Researcher: The target is ARF-like 2-binding protein from Strigomonadinae, possibly just one domain of it, and the starting design is a 91-residue minibinder.

Target: MDTEEGDFEIQGNPGTADDERFDSIVGTIEDFMIQFDLNGAINTLPGFSSVTNDHEKHTIFTNFLANVETELDNYVISRCSGFSTLAEVGELLEARKDEITDEVWEFLSDGCLDYVTFAEQWEKINP

Starting binder: LSELERKYFSERFYEEMLELERRAREKMRREGRTEIASNGWIFSVKEPDSLEKLREFLFRKFREAKSERERDFYKRLIILYHRALLEFLSQ

Backbone model:
Amino acid sequence: MDTEEGDFEIQGNPGTADDERFDSIVGTIEDFMIQFDLNGAINTLPGFSSVTNDHEKHTIFTNFLANVETELDNYVISRCSGFSTLAEVGELLEARKDEITDEVWEFLSDGCLDYVTFAEQWEKINP
Amino acid sequence: LSELERKYFSERFYEEMLELERRAREKMRREGRTEIASNGWIFSVKEPDSLEKLREFLFRKFREAKSERERDFYKRLIILYHRALLEFLSQ
Repeated sequence: MDTEEGDFEIQGNPGTADDERFDSIVGTIEDFMIQFDLNGAINTLPGFSSVTNDHEKHTIFTNFLANVETELDNYVISRCSGFSTLAEVGELLEARKDEITDEVWEFLSDGCLDYVTFAEQWEKINP
Repeated sequence: LSELERKYFSERFYEEMLELERRAREKMRREGRTEIASNGWIFSVKEPDSLEKLREFLFRKFREAKSERERDFYKRLIILYHRALLEFLSQ
């Protein structure tokens, strides 16, 4: 019903080029978080009980975080324009972090999970 | 979602938007509110069921954009609409 403009109204100012880039980047990160299959990613790891060395478990965790960060970086690069480097993206997000939800900011700043939470999910999903 | 839309929006993102929209319609009916907002943008509807028409308009304009500038504009509005639904439901 695209011809019934009386049914809705959209109001706002376009803002600056930085506002457009910021909104696009944050939206792309939100899209990544929605589509990221944590359970599937954890199921590619060895079973939790099969890795008996705590140091080895932590190494698996560190590699897991690095892989998720790489996937996120690629997701942003392929879908967003107007930036030259991922460092530029990081600076933009940091400068406007008050405009980012706690859920999104924690995903970005702490990695997708802390170790304790990761280990709990790992044992639950892939014992 | 069309081939172009899938390049910029995952299927899960779209599915979540539909679910948030459903919840927003229910909340709008309960509270008698017909406006949602994000980042200085306001999305107003005549009635809660008009959210579907608003969403369909945004995606249609995105698909039919004749320039990259126009496409980026509607891409942003789709992102802001999704965020406005989230913010509305969190209130």

Where is the site?

Modeller: It spans the target's N-terminal strand, Phe8 to Gln11, and a helical face carrying Asp23, Glu30 and Asp31. The binder meets these with its second strand and helices. All structures and outcomes here come from comparing computer predictions, not from measurement.

Researcher: Each step alters the incumbent, the best design so far. Binder Ser44 pairs backbones with target Glu9, while Asp72, in helix 4, has no steady contact. Is predicted binding preserved, improved or reduced following Ser44Thr and Asp72Phe?

Modeller: Improved, so both substitutions carry forward. Thr44 keeps the pairing, and in a shifted pose Phe72 lies against target Asp23, Ser24 and Gly27. Removing a negative charge near this acidic face may help, though neither substitution is isolated.

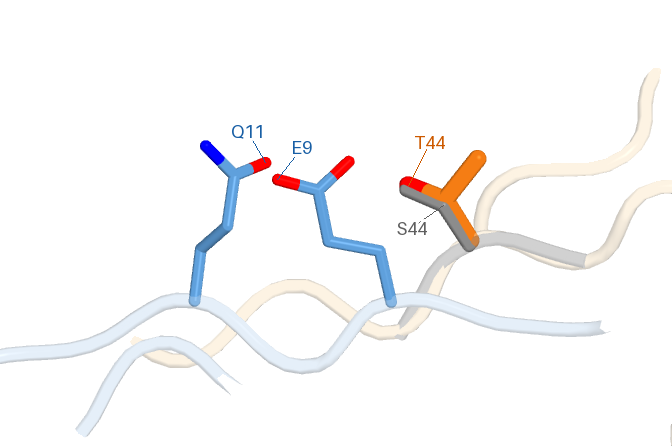
Ser44Thr by target Glu9 and Gln11, with the old side chain gray, the new one orange and target residues blue. Here and below, any dashes link polar atoms that lie close in one sampled model; the discussion ignores those that don't recur across predictions.

Researcher: Binder Ser50, in helix 3, touches target Asp7, and Ile79, in helix 4, rests on target Glu99, Ile100 and Thr101. Is the Ser50Asp, Ile79His variant a stronger binder?

Modeller: No, it's predicted to be much weaker. Asp50 puts like charge beside Asp7, and His79 reaches only Thr101. Either could contribute.

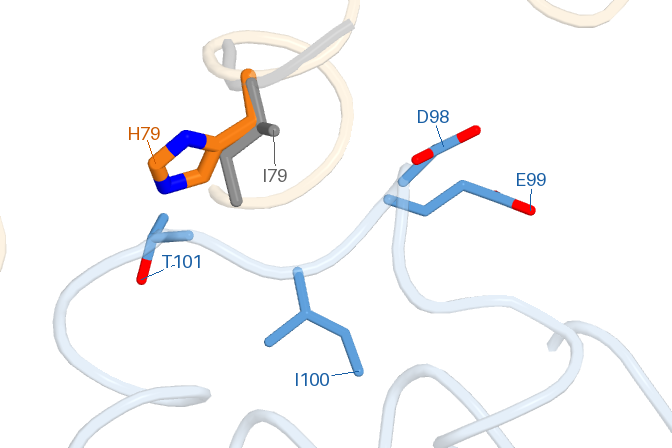
Ile79His near target Glu99, Ile100 and Thr101.

Researcher: Binder Trp41, in strand 2, covers target Ile10 through Asn13. Is Trp41Phe with Ile79His something I'd regret ordering?

Modeller: Probably; predicted binding gets far worse. The smaller Phe41 touches only Ile10 and Gly12, and His79 again only Thr101. The shared histidine may suit this pose poorly.

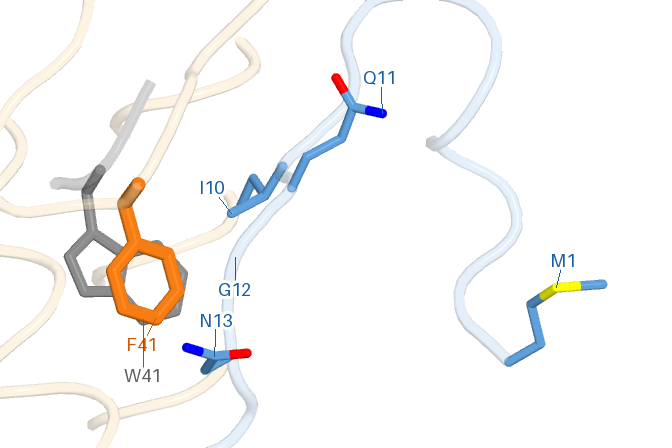
Trp41Phe near target Ile10 to Asn13.

Researcher: Binder Leu1 has no steady target contact. Is binding enhanced by Leu1Met together with Trp41Phe and Ile79His?

Modeller: No, it's greatly diminished in the prediction. Binder Met1 makes no lasting contact either, and His79 only grazes target Thr101, so methionine appears to compensate for nothing.

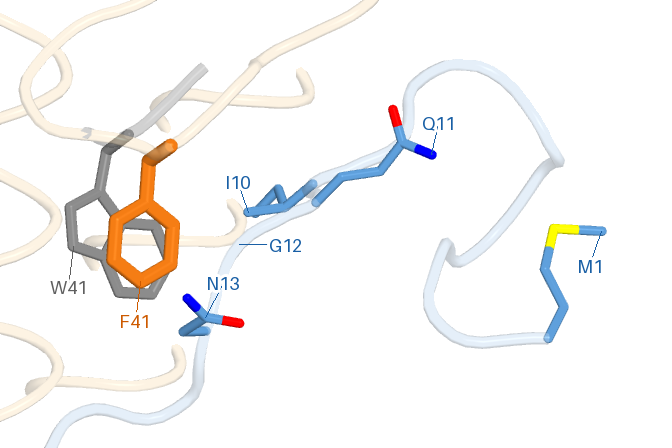
Trp41Phe beside target Met1 and Ile10 to Asn13.

Researcher: Binder Tyr8, in helix 1, touches target Glu30 and Ile34 and hydrogen-bonds to Asp31. Phe73, in helix 4, touches target Met1. Do Tyr8Arg and Phe73Pro preserve, improve or reduce binding?

Modeller: They improve predicted binding greatly, giving a new incumbent. Arg8 forms salt bridges with target Glu30 and Asp31 and hydrogen-bonds to the Gly27 backbone, while Pro73 just brushes Asp23. Complementary charge is a plausible reason, but proline may also influence how its helix sits.

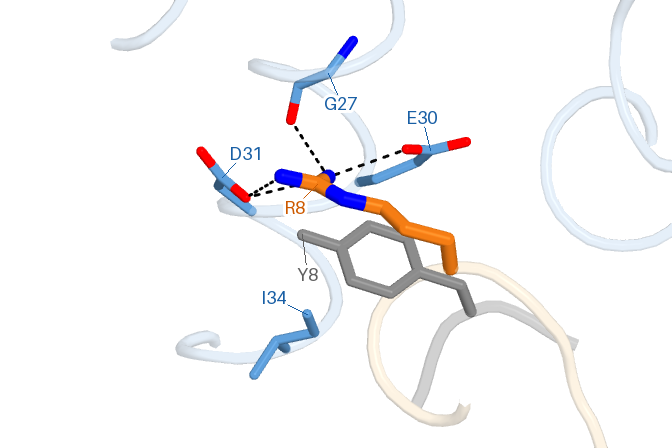
Tyr8Arg among target Gly27, Glu30, Asp31 and Ile34.

Researcher: In helix 4, binder Phe72 meets target Asp23 and Gly27, and Leu77 skims target Ile10. Do Phe72Tyr and Leu77Phe make a stronger binder?

Modeller: No, a far weaker one by prediction. Tyr72 adds target Val26 and Glu30, and Phe77 contacts Met1 and Ile10, but binder Phe57 loses Ile10 and Arg8 loses its bond to Gly27. The added bulk may displace neighbours.

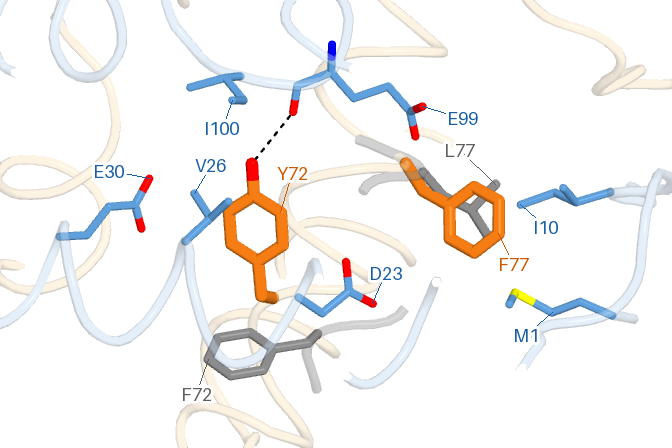
Phe72Tyr and Leu77Phe with target Met1, Ile10, Asp23, Val26 and Glu30.

Researcher: Binder Arg8 bridges target Glu30 and Asp31, loop residue Asn39 grazes Asp98, and Ile79 sits on Glu99 to Thr101. Would I regret ordering Arg8Tyr, Asn39Arg and Ile79His?

Modeller: No, predicted binding improves, and this becomes the incumbent. The pose shifts, putting Tyr8 against target Arg79 and letting binder His79 hydrogen-bond to the Gly27 backbone. Arg39 lies on target Phe22 and forms salt bridges with Asp23 and Glu99, despite nearby Arg96. Those charge pairs and histidine's new partner may explain the gain, but the three share the credit.

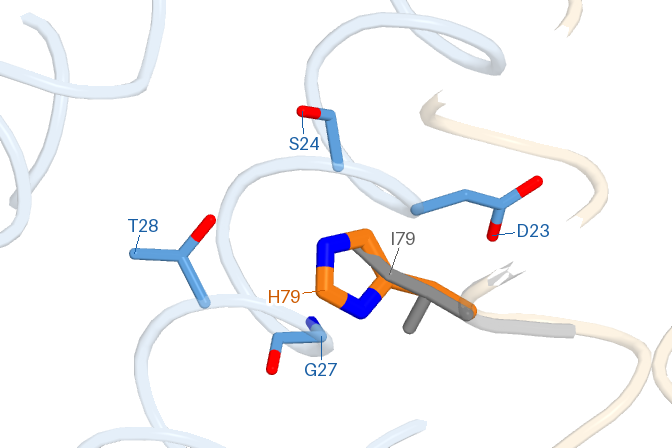
Ile79His by target Asp23, Ser24, Gly27 and Thr28.

Researcher: Binder Ile42 pairs backbones with target Gln11, and Pro73 lightly touches Glu20. Is binding enhanced by Ile42Val with Pro73Phe?

Modeller: No, predicted binding is sharply diminished. Val42 keeps the pairing and Phe73 reaches target Met1, but the pose moves and binder Lys7 and Tyr8 leave target Arg79. Proline may favor the incumbent's placement.

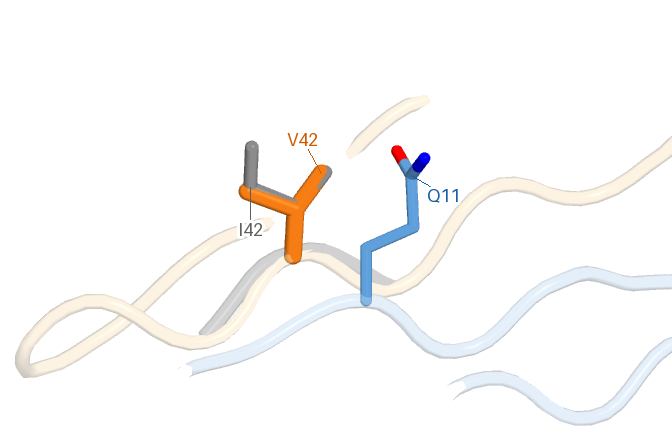
Ile42Val beside target Gln11.

Researcher: Binder Trp41 now spans target Ile10 to Pro14. Is binding preserved, improved or reduced following Trp41Phe and Ile42Val?

Modeller: Preserved, in the prediction, and the incumbent stays. Phe41 touches only target Gly12, while Val42 still pairs with Gln11. That backbone bond needs no particular side chain, and the larger ring seems dispensable here.

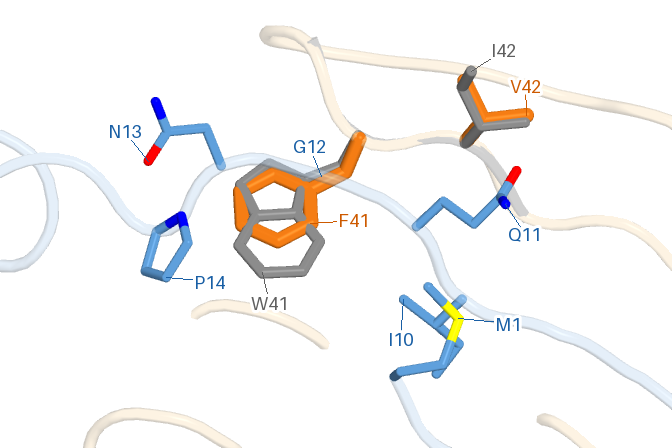
Trp41Phe and Ile42Val along target Ile10 to Pro14.

Researcher: Binder Ser50 still touches target Asp7. Is a variant with Ile42Val, Ser50Asp and Pro73Phe a stronger binder?

Modeller: No, it's predicted to be far weaker. Val42 stays paired, Asp50 crowds Asp7 with like charge, and Phe73 scarcely reaches target Pro14 and Asp23. Suspicion again falls on losing proline, though the contacts explain little.

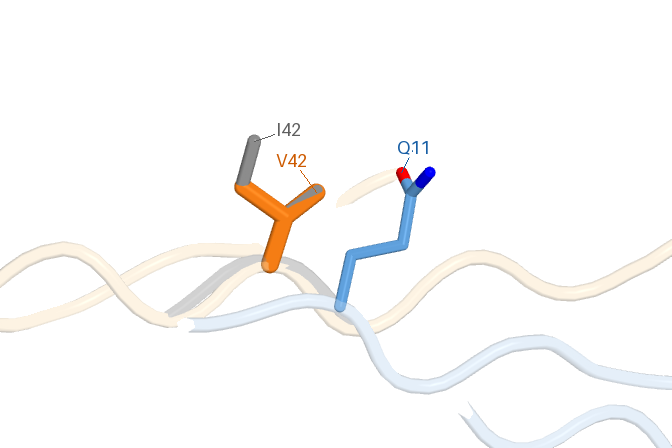
Ile42Val next to target Gln11.

Researcher: In helix 4, binder Lys75 hydrogen-bonds to target Ser24 and Thr28 and touches Arg79, while Arg83 forms a salt bridge with Glu30. Would I regret ordering Lys75Val with Arg83Tyr?

Modeller: Probably; predicted binding gets much worse. Val75 has no steady partner, Tyr83 rests on target Thr101, and binder Arg39 loses its bridge to Glu99. Removing two positive charges likely suits this acidic surface badly.

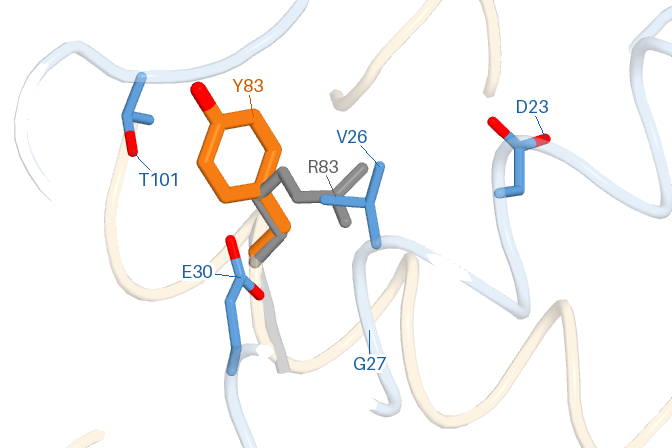
Arg83Tyr near target Asp23, Glu30 and Thr101.

Researcher: Binder Glu16, in helix 2, lies against target Ile34. Is binding enhanced by Glu16His, Ile42Val and Ser50Asp?

Modeller: No, it's predicted to be essentially unaltered, so none carries forward. His16 keeps Ile34, Val42 keeps Gln11, and Asp50 again neighbours target Asp7. That like charge seems tolerable, perhaps because binder Lys53 is nearby.

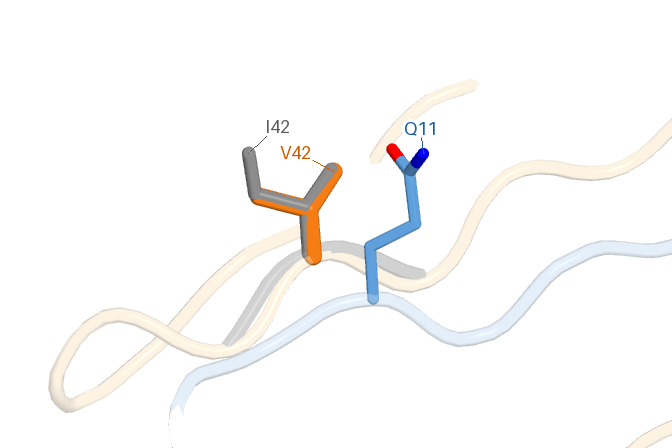
Ile42Val with target Gln11.

Researcher: Binder Lys46, in a loop, touches and pairs backbones with target Asp7, and Leu58, in helix 3, contacts Ile10. Do Lys46His and Leu58Phe preserve, improve or reduce binding?

Modeller: They reduce predicted binding greatly. Both keep their partners, but elsewhere binder Arg60 loses its salt bridge to target Glu4, and Lys7 and Lys75 lose target Arg79. Lost charge or extra bulk could be responsible; the local contacts don't say.

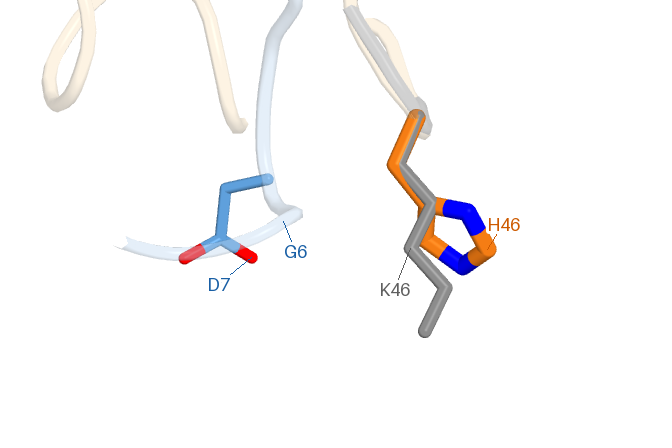
Lys46His by target Gly6 and Asp7.

Researcher: Back at binder Trp41 and Ile42 on the target strand, and Pro73 by target Glu20, do Trp41Phe, Ile42Val and Pro73Phe make a stronger binder?

Modeller: No, the prediction is much weaker. Phe41 touches target Ile10 and Gly12, Val42 stays paired, and Phe73 meets Met1 as the pose shifts away from target Arg79. The first two substitutions were neutral together, which isolates Pro73Phe as the costly one.

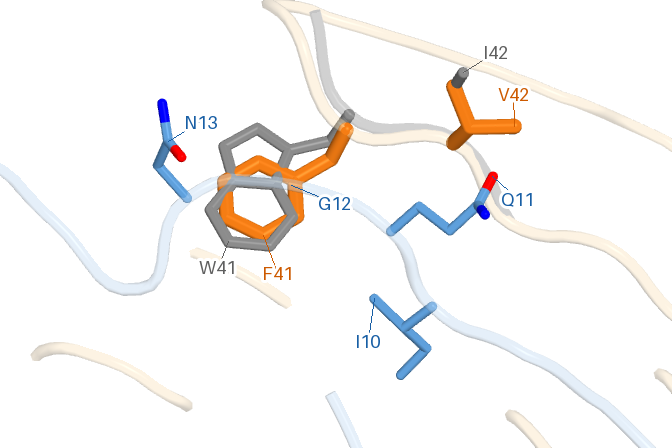
Trp41Phe and Ile42Val against target Ile10 to Asn13.

Researcher: Binder Arg39 bridges target Asp23 and Glu99, and Leu80, in helix 4, touches Asp23. Is Arg39Phe with Leu80Val an order I'd regret?

Modeller: Probably; predicted binding gets worse. Both new residues contact Asp23, but phenylalanine cannot form salt bridges. That is the likelier cause, although valine's part isn't separated.

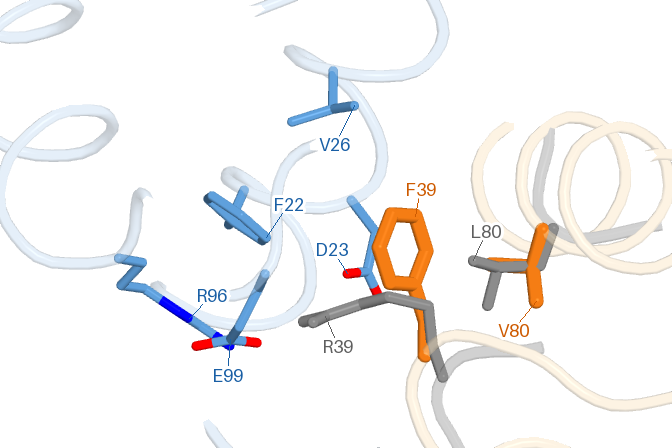
Arg39Phe and Leu80Val near target Phe22, Asp23 and Glu99.

Researcher: Binder Trp41, Ile42 and Ser50 line the target from Asp7 to Pro14. Is binding enhanced by Trp41Phe, Ile42Val and Ser50Asp?

Modeller: No, essentially unaltered in the prediction, and the incumbent stays. Phe41 touches target Met1 and Gly12 to Pro14, Val42 remains paired, and Asp50 sits beside Asp7. Adding aspartate to the neutral pair apparently costs little.

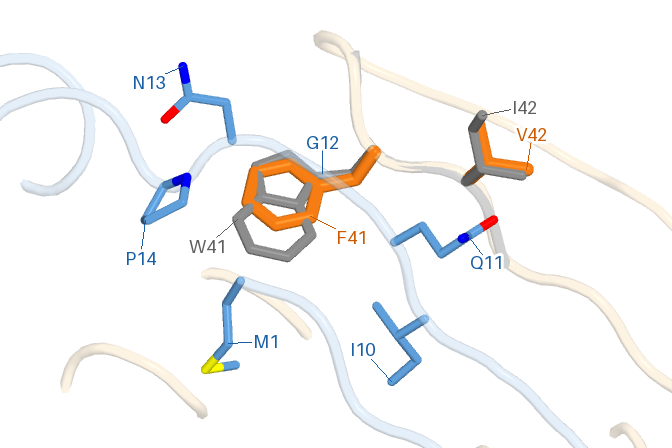
Trp41Phe and Ile42Val by target Met1 and Ile10 to Pro14.

Researcher: Binder Phe57, in helix 3, covers target Glu4, Phe8 and Ile10, and Lys75 bonds to Ser24 and Thr28. Is binding preserved, improved or reduced following Phe57Met and Lys75Glu?

Modeller: Predicted binding is reduced. Met57 loses Ile10, and Glu75 only skims target Ser24 and Arg79. Thinner hydrophobic cover and lost hydrogen bonds may both count.

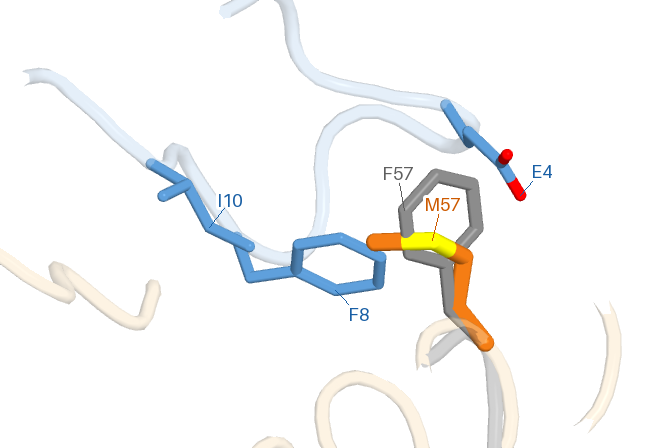
Phe57Met beside target Glu4, Phe8 and Ile10.

Researcher: Which design is best overall?

Modeller: The incumbent from step seven, with Asn39Arg, Ser44Thr, Asp72Phe, Phe73Pro and Ile79His, and with Tyr8 restored. It is predicted to bind far better than the start, through a confidently modelled interface.

Final binder: LSELERKYFSERFYEEMLELERRAREKMRREGRTEIASRGWIFTVKEPDSLEKLREFLFRKFREAKSERERFPYKRLIHLYHRALLEFLSQ

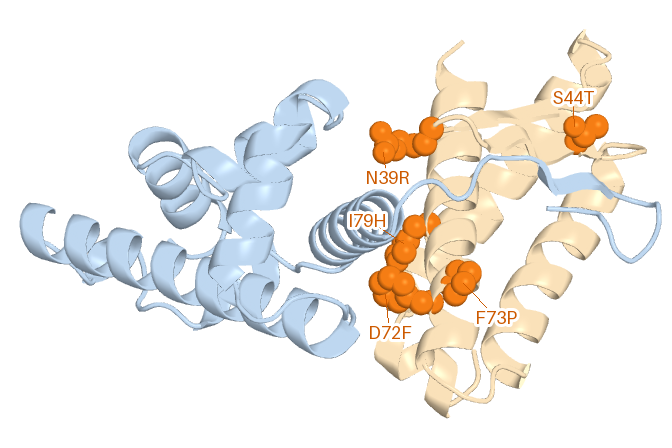
The whole final complex, with the target pale blue, the binder pale orange and side chains differing from the start as orange spheres.

Researcher: What does this target want from a binder?

Modeller: The predictions favor backbone pairing from binder positions 42, 44 and 46 to target Gln11, Glu9 and Asp7, with hydrophobic Phe43, Leu54, Phe57 and Leu58 covering target Phe8 and Ile10. They favor positive side chains on the helical face: binder Arg39 and Arg76 at target Asp23, Arg83 at Glu30, and Lys75 bonding to Ser24 and Thr28. Proline over phenylalanine at binder position 73 is the best isolated preference, while His79 appears useful only in the pose where it reaches target Gly27.

Binder positions 16, 41, 42 and 50 tolerate the alternatives tried in the final pose. The predictions argue against restoring Phe73 and, less certainly because the substitutions came in pairs, against removing positive charge at 39, 46, 75 or 83 or adding bulk at 58, 72 or 77.